# Fitting an antibody to a phage-related protein from Persephonella

The binder covers a surface of this Persephonella phage-related protein where greasy strand residues lie beside helices bearing both hydrophobic and charged side chains. All structures and outcomes here are computed predictions, not measurements.

Target sequence: MAEILVLTDDKVYRLYILDSVVKDIDKLKDKRSIKSIKIGIGRLAERIPNKPEQWESIKGCENLFELKIKPYRLACYVKGMDILILHIWRVQKNMSKQKRVDIEKACRIAKEVKDEFEKLVRGI

Starting antibody Fv: VH: QVQLVQSGAEVKKPGASVKVSCKASGYTLTFQVVHWVRQAPGQRLEWMGWIYVYNGETKYSQKFQGRVTITRDTSASTAYMELSSLRSEDTAVYYCAGSNSFLPLLTSMSYWGQGTLVTVSS VL: DIQMTQSPSTLSASVGDRVTITCRASQSIDDDLAWYQQKPGKAPKLLIYDASSLQSGVPSRFSGSGSGTEFTLTISSLQPDDFATYYCQQVYDEPATFGQGTKVEIK

Here is the predicted structure of the unmutated complex.
């Protein structure tokens, strides 16, 4: 089971991330992509974006949203002021089946970590 | 209230080594990049390298490659910089600095330690 | 290495003056530029990040602009607390080089 890591605890939102997502971002090796993702996550700690091209609920998955950092998406589980980043994927043109696979994976991960995450949030 | 507290001033002879510590309080270092920056008297700030605390990955300025070692102790929320084969031109104030950033990425430095004067004299 | 060149090296100004400091990079660094204030015996203090974003707790009289190779720090109305040395820094690529500094002195 992937480990839940505390990302920030001194901002408007408390951010958490799965260690698997950290490893996936690390594999990118492209500094510009990593920087874009980091900036987008940093902004999320201060405010949830108010534009659908930046932030959108994931249909069929309770409390799950996608943060859009072109060409990447991050699946975010939101519980009040606590946000868990649990999956990242690259959006590819003409690959609607791949998008559905990644959304289904995010939903599955969310179900797997929900209880642990909510316990961690309460124990804080 | 983030604080970076560095170890005290040091006087060294040429050829010796110095190890400066940088202890964080008020926030978690786990996903921080800790930079080391020095400033010789009357000179500009000079970037030496960084460490990504989570996995211990480092990058060093080519100028210091082979002489500088940056390490961390995650349980103590502390980073270290060791500079070996000291010369008189290494006399400087050494700073640690970090930012609210979770990936091993070069960013601006939001938090600074108070500085550690290292004097190298014969 | 990316060279950072500030101008002027020294600037004399009076309280209330509008102060402008420029910073030039030897290659494009997009907006990966920070500005710092440093007073004697003290650590640098971050003023501006990403070329134009004001750091929390920094007075609004400080502003930054520019992208690519040319950047400007502006103090709209100089205050007594603003007499210090100012450094730009690129954070585009390692080594994260600083400019040589601009000392702002009382006239």
């Amino acid at each position: 089971m992937a480990e839940i890591l505390v990302l920030t605890d001194d901002k408007v939102y408390r951010l958490y991330i799965l260690d698997s997502v950290v490893k996936d971002i690390d594999k990118l090796k492209d500094k510009r992509s990593i920087k874009s993702i980091k900036i987008g996550i940093g902004r999320l700690a201060e405010r949830i974006p108010n534009k659908p091209e930046q932030w959108e609920s994931i249909k069929g998955c309770e409390n799950l949203f996608e943060l859009k950092i072109k060409p990447y998406r991050l699946a975010c589980y939101v519980k009040g002021m606590d946000i868990l980043i649990l999956h990242i994927w690259r959006v590819q043109k003409n690959m609607s089946k791949q998008k559905r696979v990644d959304i289904e994976k995010a939903c599955r991960i969310a179900k797997e970590v929900k209880d642990e995450f909510e316990k961690l949030v309460r124990g804080i | 209230q983030v604080q970076l507290v560095q170890s005290g001033a040091e006087v060294k002879k040429p050829g010796a080594s110095v190890k400066v510590s940088c202890k964080a309080s008020g926030y978690t270092l786990t996903f921080q990049v800790v930079h080391w920056v020095r400033q010789a008297p009357g000179q500009r700030l000079e970037w030496m390298g960084w460490i990504y605390v989570y996995n211990g990955e480092t990058k060093y300025s080519q100028k210091f490659q082979g002489r500088v070692t940056i390490t961390r102790d995650t349980s103590a929320s502390t980073a270290y910089m060791e500079l070996s084969s000291l010369r008189s031109e290494d006399t400087a104030v050494y700073y640690c600095a970090g930012s609210n950033s979770f990936l091993p990425l070069l960013t601006s430095m939001s938090y600074w330690g108070q500085g550690t004067l290292v004097t190298v004299s014969s | 290495d990316i060279q950072m060149t500030q101008s002027p090296s020294t600037l004399s100004a009076s309280v209330g003056d509008r102060v402008t400091i420029t910073c030039r990079a030897s290659q494009s660094i997009d907006d990966d530029l920070a500005w710092y204030q440093q007073k004697p015996g003290k650590a640098p203090k971050l003023l501006i990040y990403d070329a134009s974003s004001l750091q929390s707790g920094v007075p609004s009289r400080f502003s930054g602009s520019g992208s690519g190779t040319e950047f400007t720090l502006t103090i709209s109305s100089l205050q007594p607390d603003d007499f210090a040395t100012y450094y730009c820094q690129q954070v585009y690529d390692e080594p994260a080089t600083f400019g040589q500094g601009t000392k702002v002195e009382i006239k």

H: and L: mark the antibody's heavy and light chains, each numbered sequentially, and residues without a prefix belong to the target. At the start, the heavy chain covers L5, L7, I17, V22, I25, I34, K38 and I41, while light-chain acids pair with K31, R32 and K35.

## The heavy-chain loops

Problem: What does H:L29->N + H:L106->F + H:T107->S do to the starting design? Neither leucine, in CDR-H1 and CDR-H3 respectively, makes steady contact, while H:T107 rests against K38.

Solution: The variant ranks better and becomes the best design so far. The pose shifts, H:N29 meets V6, and H:S107 lets go of K38. H:F106 lies against K31, K35 and K38, with a backbone hydrogen bond to K38. A broad ring may suit the lysines' hydrocarbon stems, though no single edit can take the credit.

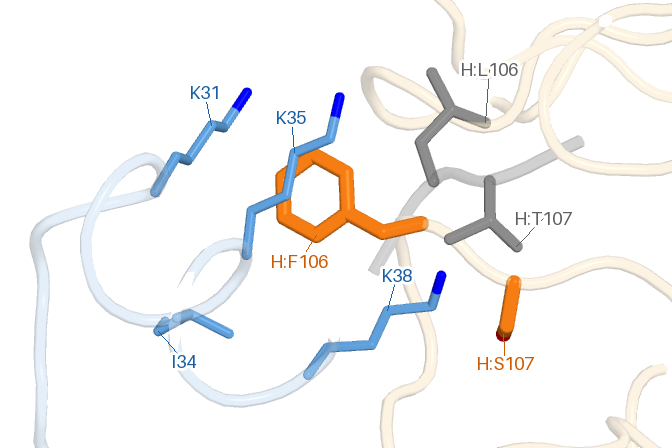
H:L106->F + H:T107->S near K31, I34, K35 and K38, with old side chains gray, new ones orange and target residues blue. Throughout, dashed lines are the polar contacts of just the one model drawn; the discussion ignores those that don't recur across predictions.

Problem: H:Y52 in CDR-H2 now touches and hydrogen-bonds to D26. How does H:Y52->R compare?

Solution: It comes out ahead in the prediction and is kept. Arginine forms a salt bridge with D26, and this added charge attraction is the likely reason.

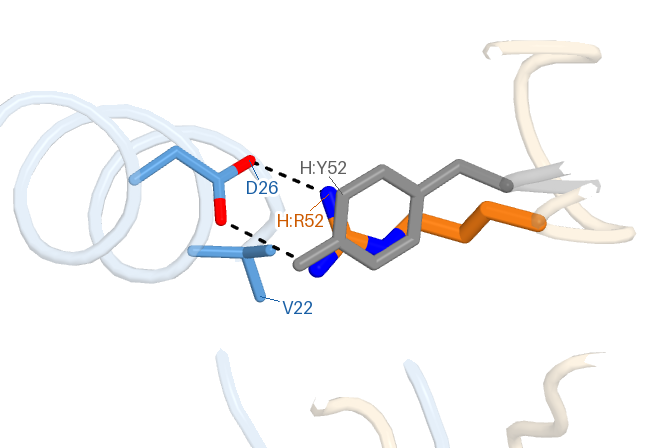
H:Y52->R with target residues V22 and D26.

Problem: What follows from H:F31->Y + H:Y54->N + H:F106->D? H:F31 touches L5 and bonds to V6 backbone to backbone, H:Y54 touches L5 and D19, and H:F106 spans K31, I34, K35 and K38.

Solution: The variant ranks far worse and is dropped. No reliable pose emerges, so its contacts cannot be read. Making three aromatic positions more polar at once plausibly removes too much hydrophobic surface.

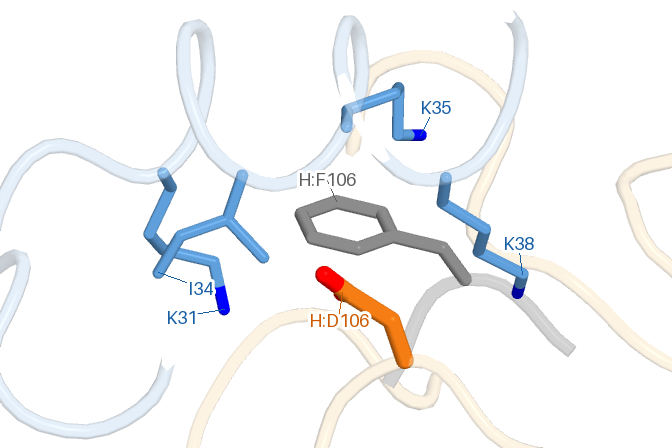
H:F106->D beside K31, I34, K35 and K38.

Problem: With the same two phenylalanines in place and H:N29 grazing V6, how does H:N29->L + H:F31->Y + H:F106->I fare?

Solution: It is inferior by the score and is set aside. H:L29 finds no steady partner, H:Y31 touches V6 without the backbone bond, and H:I106 only brushes K38. Weaker contact with both strand and helix probably explains the drop.

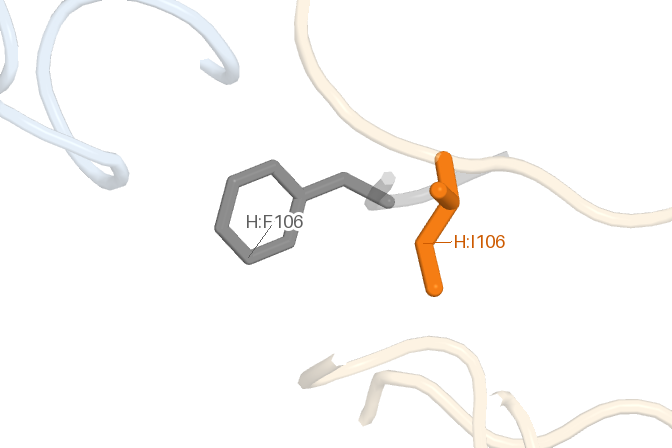
H:F106->I, with the old binder overlaid on the new pose and no target residue near enough to draw.

Problem: H:T30 touches V6 and D9, H:V53 has no steady contact, and H:E57 sits near the like-charged D26. What about H:T30->D + H:V53->L + H:E57->K?

Solution: These edits are expected to enhance affinity, and all three are carried forward. H:D30 touches L5 and V6 and hydrogen-bonds to the V6 backbone, including through its own backbone. H:K57 rests against D26, H:L53 still has no steady partner, and H:Y54 gains a hydrogen bond to D19. Firmer strand pairing and relief of charge repulsion could both contribute.

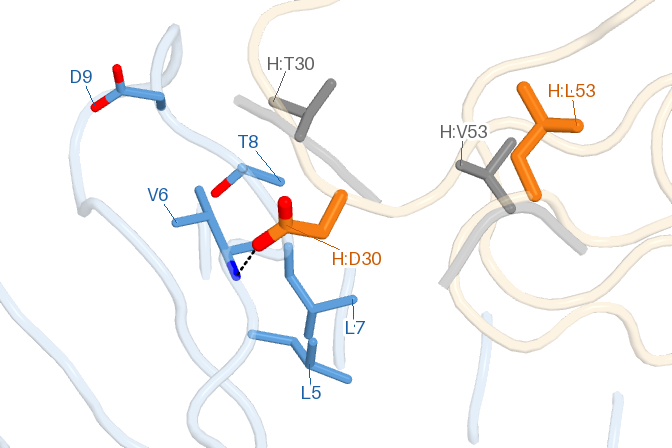
H:T30->D + H:V53->L with the target stretch from L5 to D9.

## Around the target's charged residues

Problem: L:D31 in CDR-L1 forms a salt bridge with K35. Does L:D31->E change the picture?

Solution: The variant ranks about the same, so the best design so far stands. Glutamate hardly reaches K35, but L:D30 picks up a salt bridge there. Neighboring acids seem able to cover for each other.

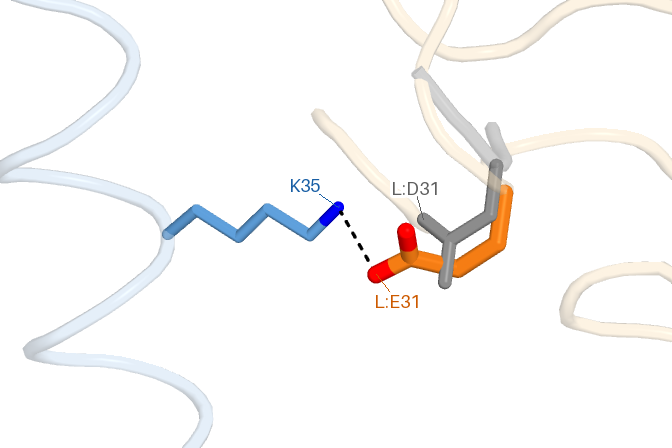
L:D31->E beside K35.

Problem: Where does H:T28->L + H:N29->F + H:K57->R land? H:T28 skims V6 and D9, H:N29 touches V6 and hydrogen-bonds to the L7 backbone, and H:K57 lies against D26.

Solution: It comes out behind in the prediction and is not kept. H:R57 gains a salt bridge with D26, but H:L28 only grazes D9, H:F29 loses steady contact, and H:D30 loses its bonds to V6. Damage along the strand appears to outweigh the new charge pair.

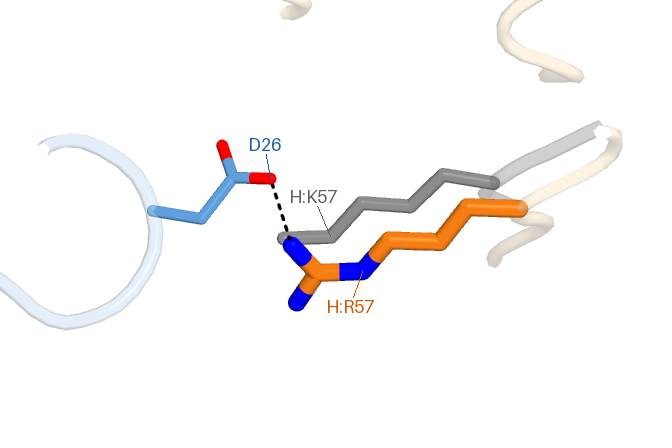
H:K57->R beside D26.

Problem: H:F106 covers K31, I34 and K35, L:D30 grazes K35, and L:D32 forms a salt bridge with it. What comes of H:F106->L + L:D30->H + L:D32->E?

Solution: The score is essentially level, and the edits are not adopted. H:L106 retains I34, K35 and the backbone bond to K38. L:H30 touches R32, while L:E32 keeps the K35 bridge and L:D50 adds another. Preserving hydrophobic cover and charge pairing may be enough here.

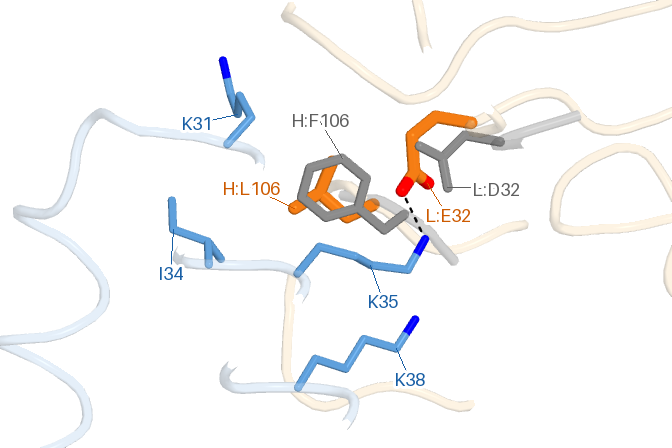
H:F106->L + L:D32->E near K31, I34, K35 and K38.

## CDR-H3 and its neighbors

Problem: H:F102 nestles against L7, I25 and I41. What happens with H:F102->L?

Solution: Predicted affinity is about unchanged, and phenylalanine stays. Leucine contacts I17 and V22 instead, suggesting that this greasy patch accepts more than one hydrophobic shape.

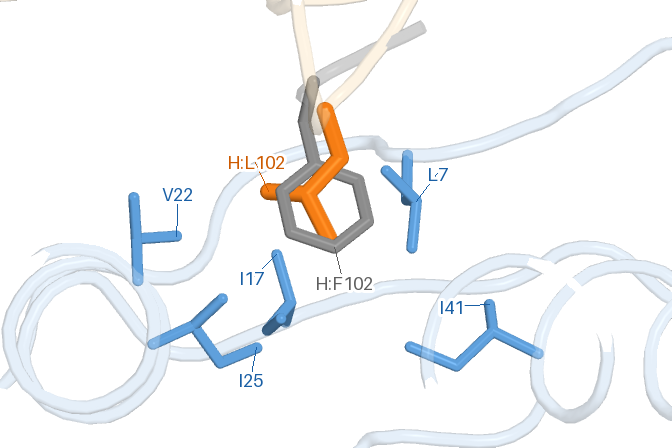
H:F102->L among L7, I17, V22, I25 and I41.

Problem: How does H:R52->Y + H:F106->L + H:S107->T rank? H:R52 pairs with D26, H:F106 covers K31, I34 and K35, and H:S107 now hydrogen-bonds to K38.

Solution: It ranks far worse and is discarded. H:Y52 and H:L106 make no steady contact, and H:T107 only brushes K38. Arginine beat tyrosine at H:52 earlier, and H:L106 was tolerated in another combination, so the lost salt bridge is the leading suspect.

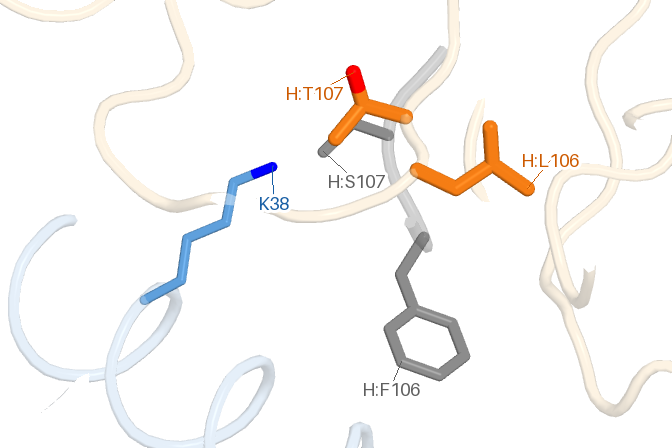
H:F106->L + H:S107->T near K38, with the old binder overlaid on the new pose.

Problem: From those same H:F106 and H:S107 contacts, what does H:F106->Y + H:S107->T + L:A96->L bring? L:A96 in CDR-L3 has no steady partner.

Solution: The prediction is roughly a tie, leaving the best design so far in place. H:Y106 covers K31, I34, K35 and K38 and keeps the backbone bond. H:T107 grazes K38, and L:L96 stays out of steady contact. The retained ring probably preserves the fit, and the serine's hydrogen bond looks dispensable here.

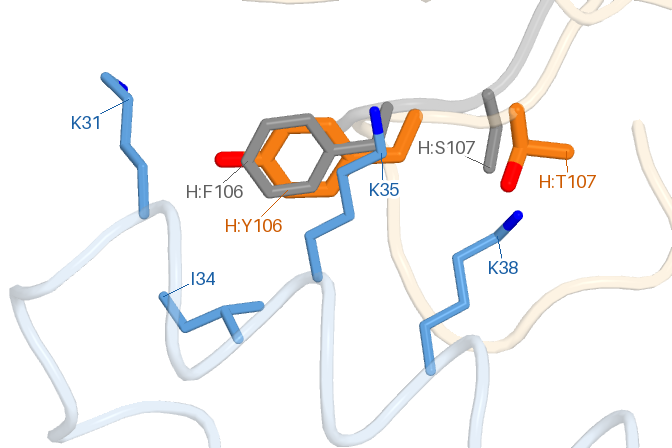
H:F106->Y + H:S107->T near K31, I34, K35 and K38.

Problem: H:N29 holds V6 and the L7 backbone, H:F102 touches L7, I25 and I41, and H:L105 skims K31. What is the effect of H:N29->L + H:F102->Y + H:L105->Q?

Solution: The variant is far inferior by the score and is dropped. H:L29 loses the hydrogen bond and only skims V6 through D9. H:Y102 keeps the same partners, and H:Q105 brushes K38. The lost bond or a hydroxyl in a greasy patch may cost something, but the contacts do not fully explain so large a fall.

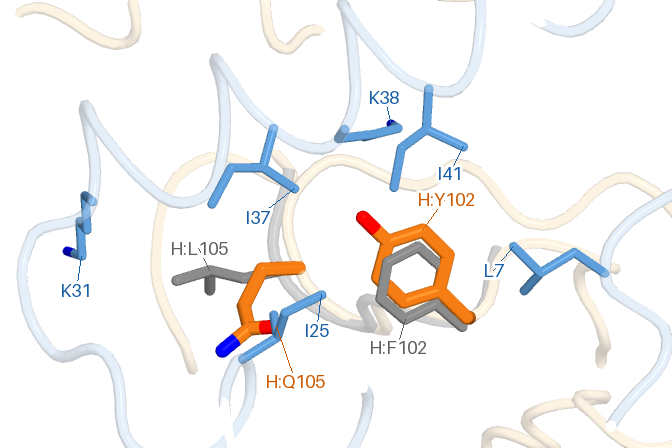
H:F102->Y + H:L105->Q with L7, I25, K31, I37, K38 and I41.

Problem: What about H:D30->M + H:S101->Y + L:D32->Y? H:D30 touches L5 and bonds to V6, H:S101 grazes K38, and L:D32 pairs with K35.

Solution: This set is expected to reduce affinity sharply and is not kept. H:M30 only brushes D10, and H:F31 loses L5, V6 and L7. The new tyrosines lean on K38 and K35, but the L:32 salt bridge is gone. Their added bulk apparently cannot make up for the lost strand contacts and charge pair.

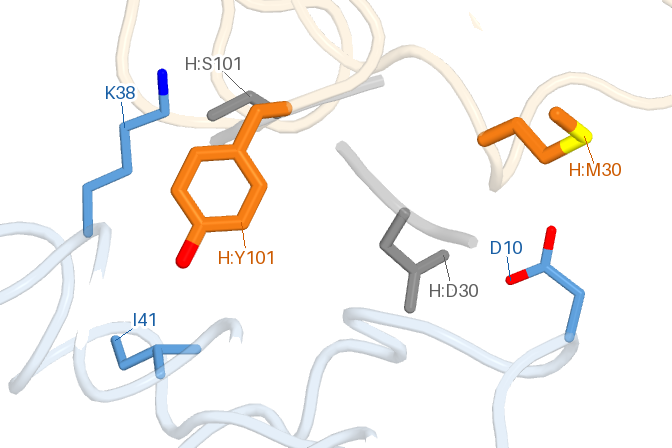
H:D30->M + H:S101->Y with D10, K38 and I41, the old binder overlaid on the new pose.

Problem: H:L103 sits against I34 and K38. Does H:L103->I make a difference?

Solution: It ranks about level, so leucine remains. Isoleucine keeps both partners and adds I25, suggesting that either hydrophobic shape fills the space adequately.

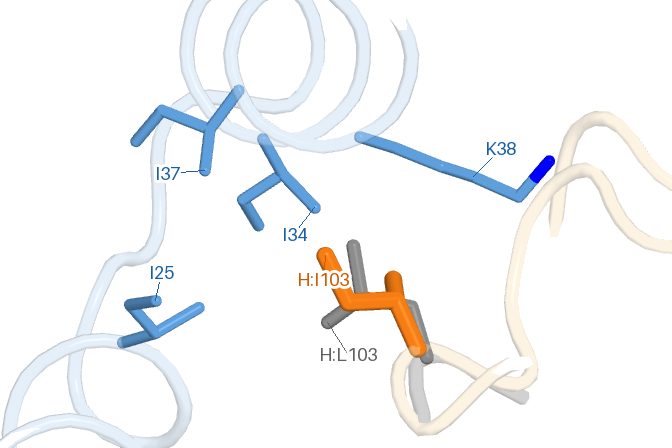
H:L103->I among I25, I34, I37 and K38.

## What the target wants

The best design overall carries H:L29->N + H:T30->D + H:Y52->R + H:V53->L + H:E57->K + H:L106->F + H:T107->S. It ranks far better than the start, with a confidently predicted interface.

Final sequence: VH: QVQLVQSGAEVKKPGASVKVSCKASGYTNDFQVVHWVRQAPGQRLEWMGWIRLYNGKTKYSQKFQGRVTITRDTSASTAYMELSSLRSEDTAVYYCAGSNSFLPLFSSMSYWGQGTLVTVSS VL: DIQMTQSPSTLSASVGDRVTITCRASQSIDDDLAWYQQKPGKAPKLLIYDASSLQSGVPSRFSGSGSGTEFTLTISSLQPDDFATYYCQQVYDEPATFGQGTKVEIK

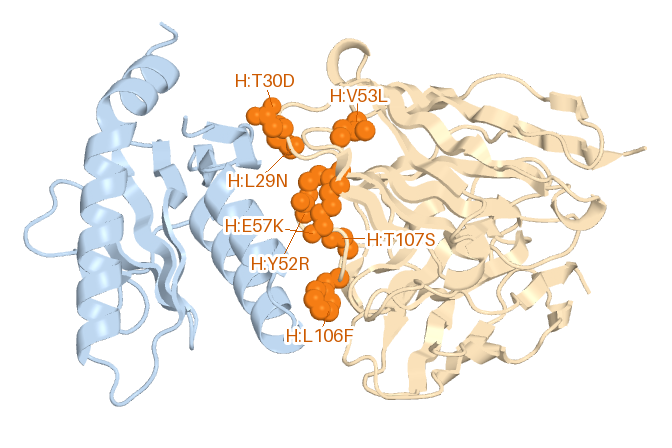
The final complex, with the target pale blue, the binder pale orange and side chains that differ from the start as orange spheres.

Along the L5 to L7 strand, the predictions favor small polar residues, H:N29 and H:D30, that hydrogen-bond to the target's backbone, with H:F31 and H:Y54 covering the nearby greasy surface. Opposite D26 they favor positive charge: H:R52 is the one gain traced to a single edit, and H:K57 sits alongside it.

In CDR-H3 they favor hydrophobic side chains: phenylalanine or leucine at H:102, leucine or isoleucine at H:103, and an aromatic ring at H:106 across the lysine stems, where leucine holds up in only one of two combinations. Light-chain acids suit K31 and K35, with some freedom in placement.

The predictions argue against large hydrophobic residues at H:29 or H:30, giving up the H:52 salt bridge, and making several aromatic contacts polar together. Most of these warnings come from combined edits, so the blame on any one position remains an inference.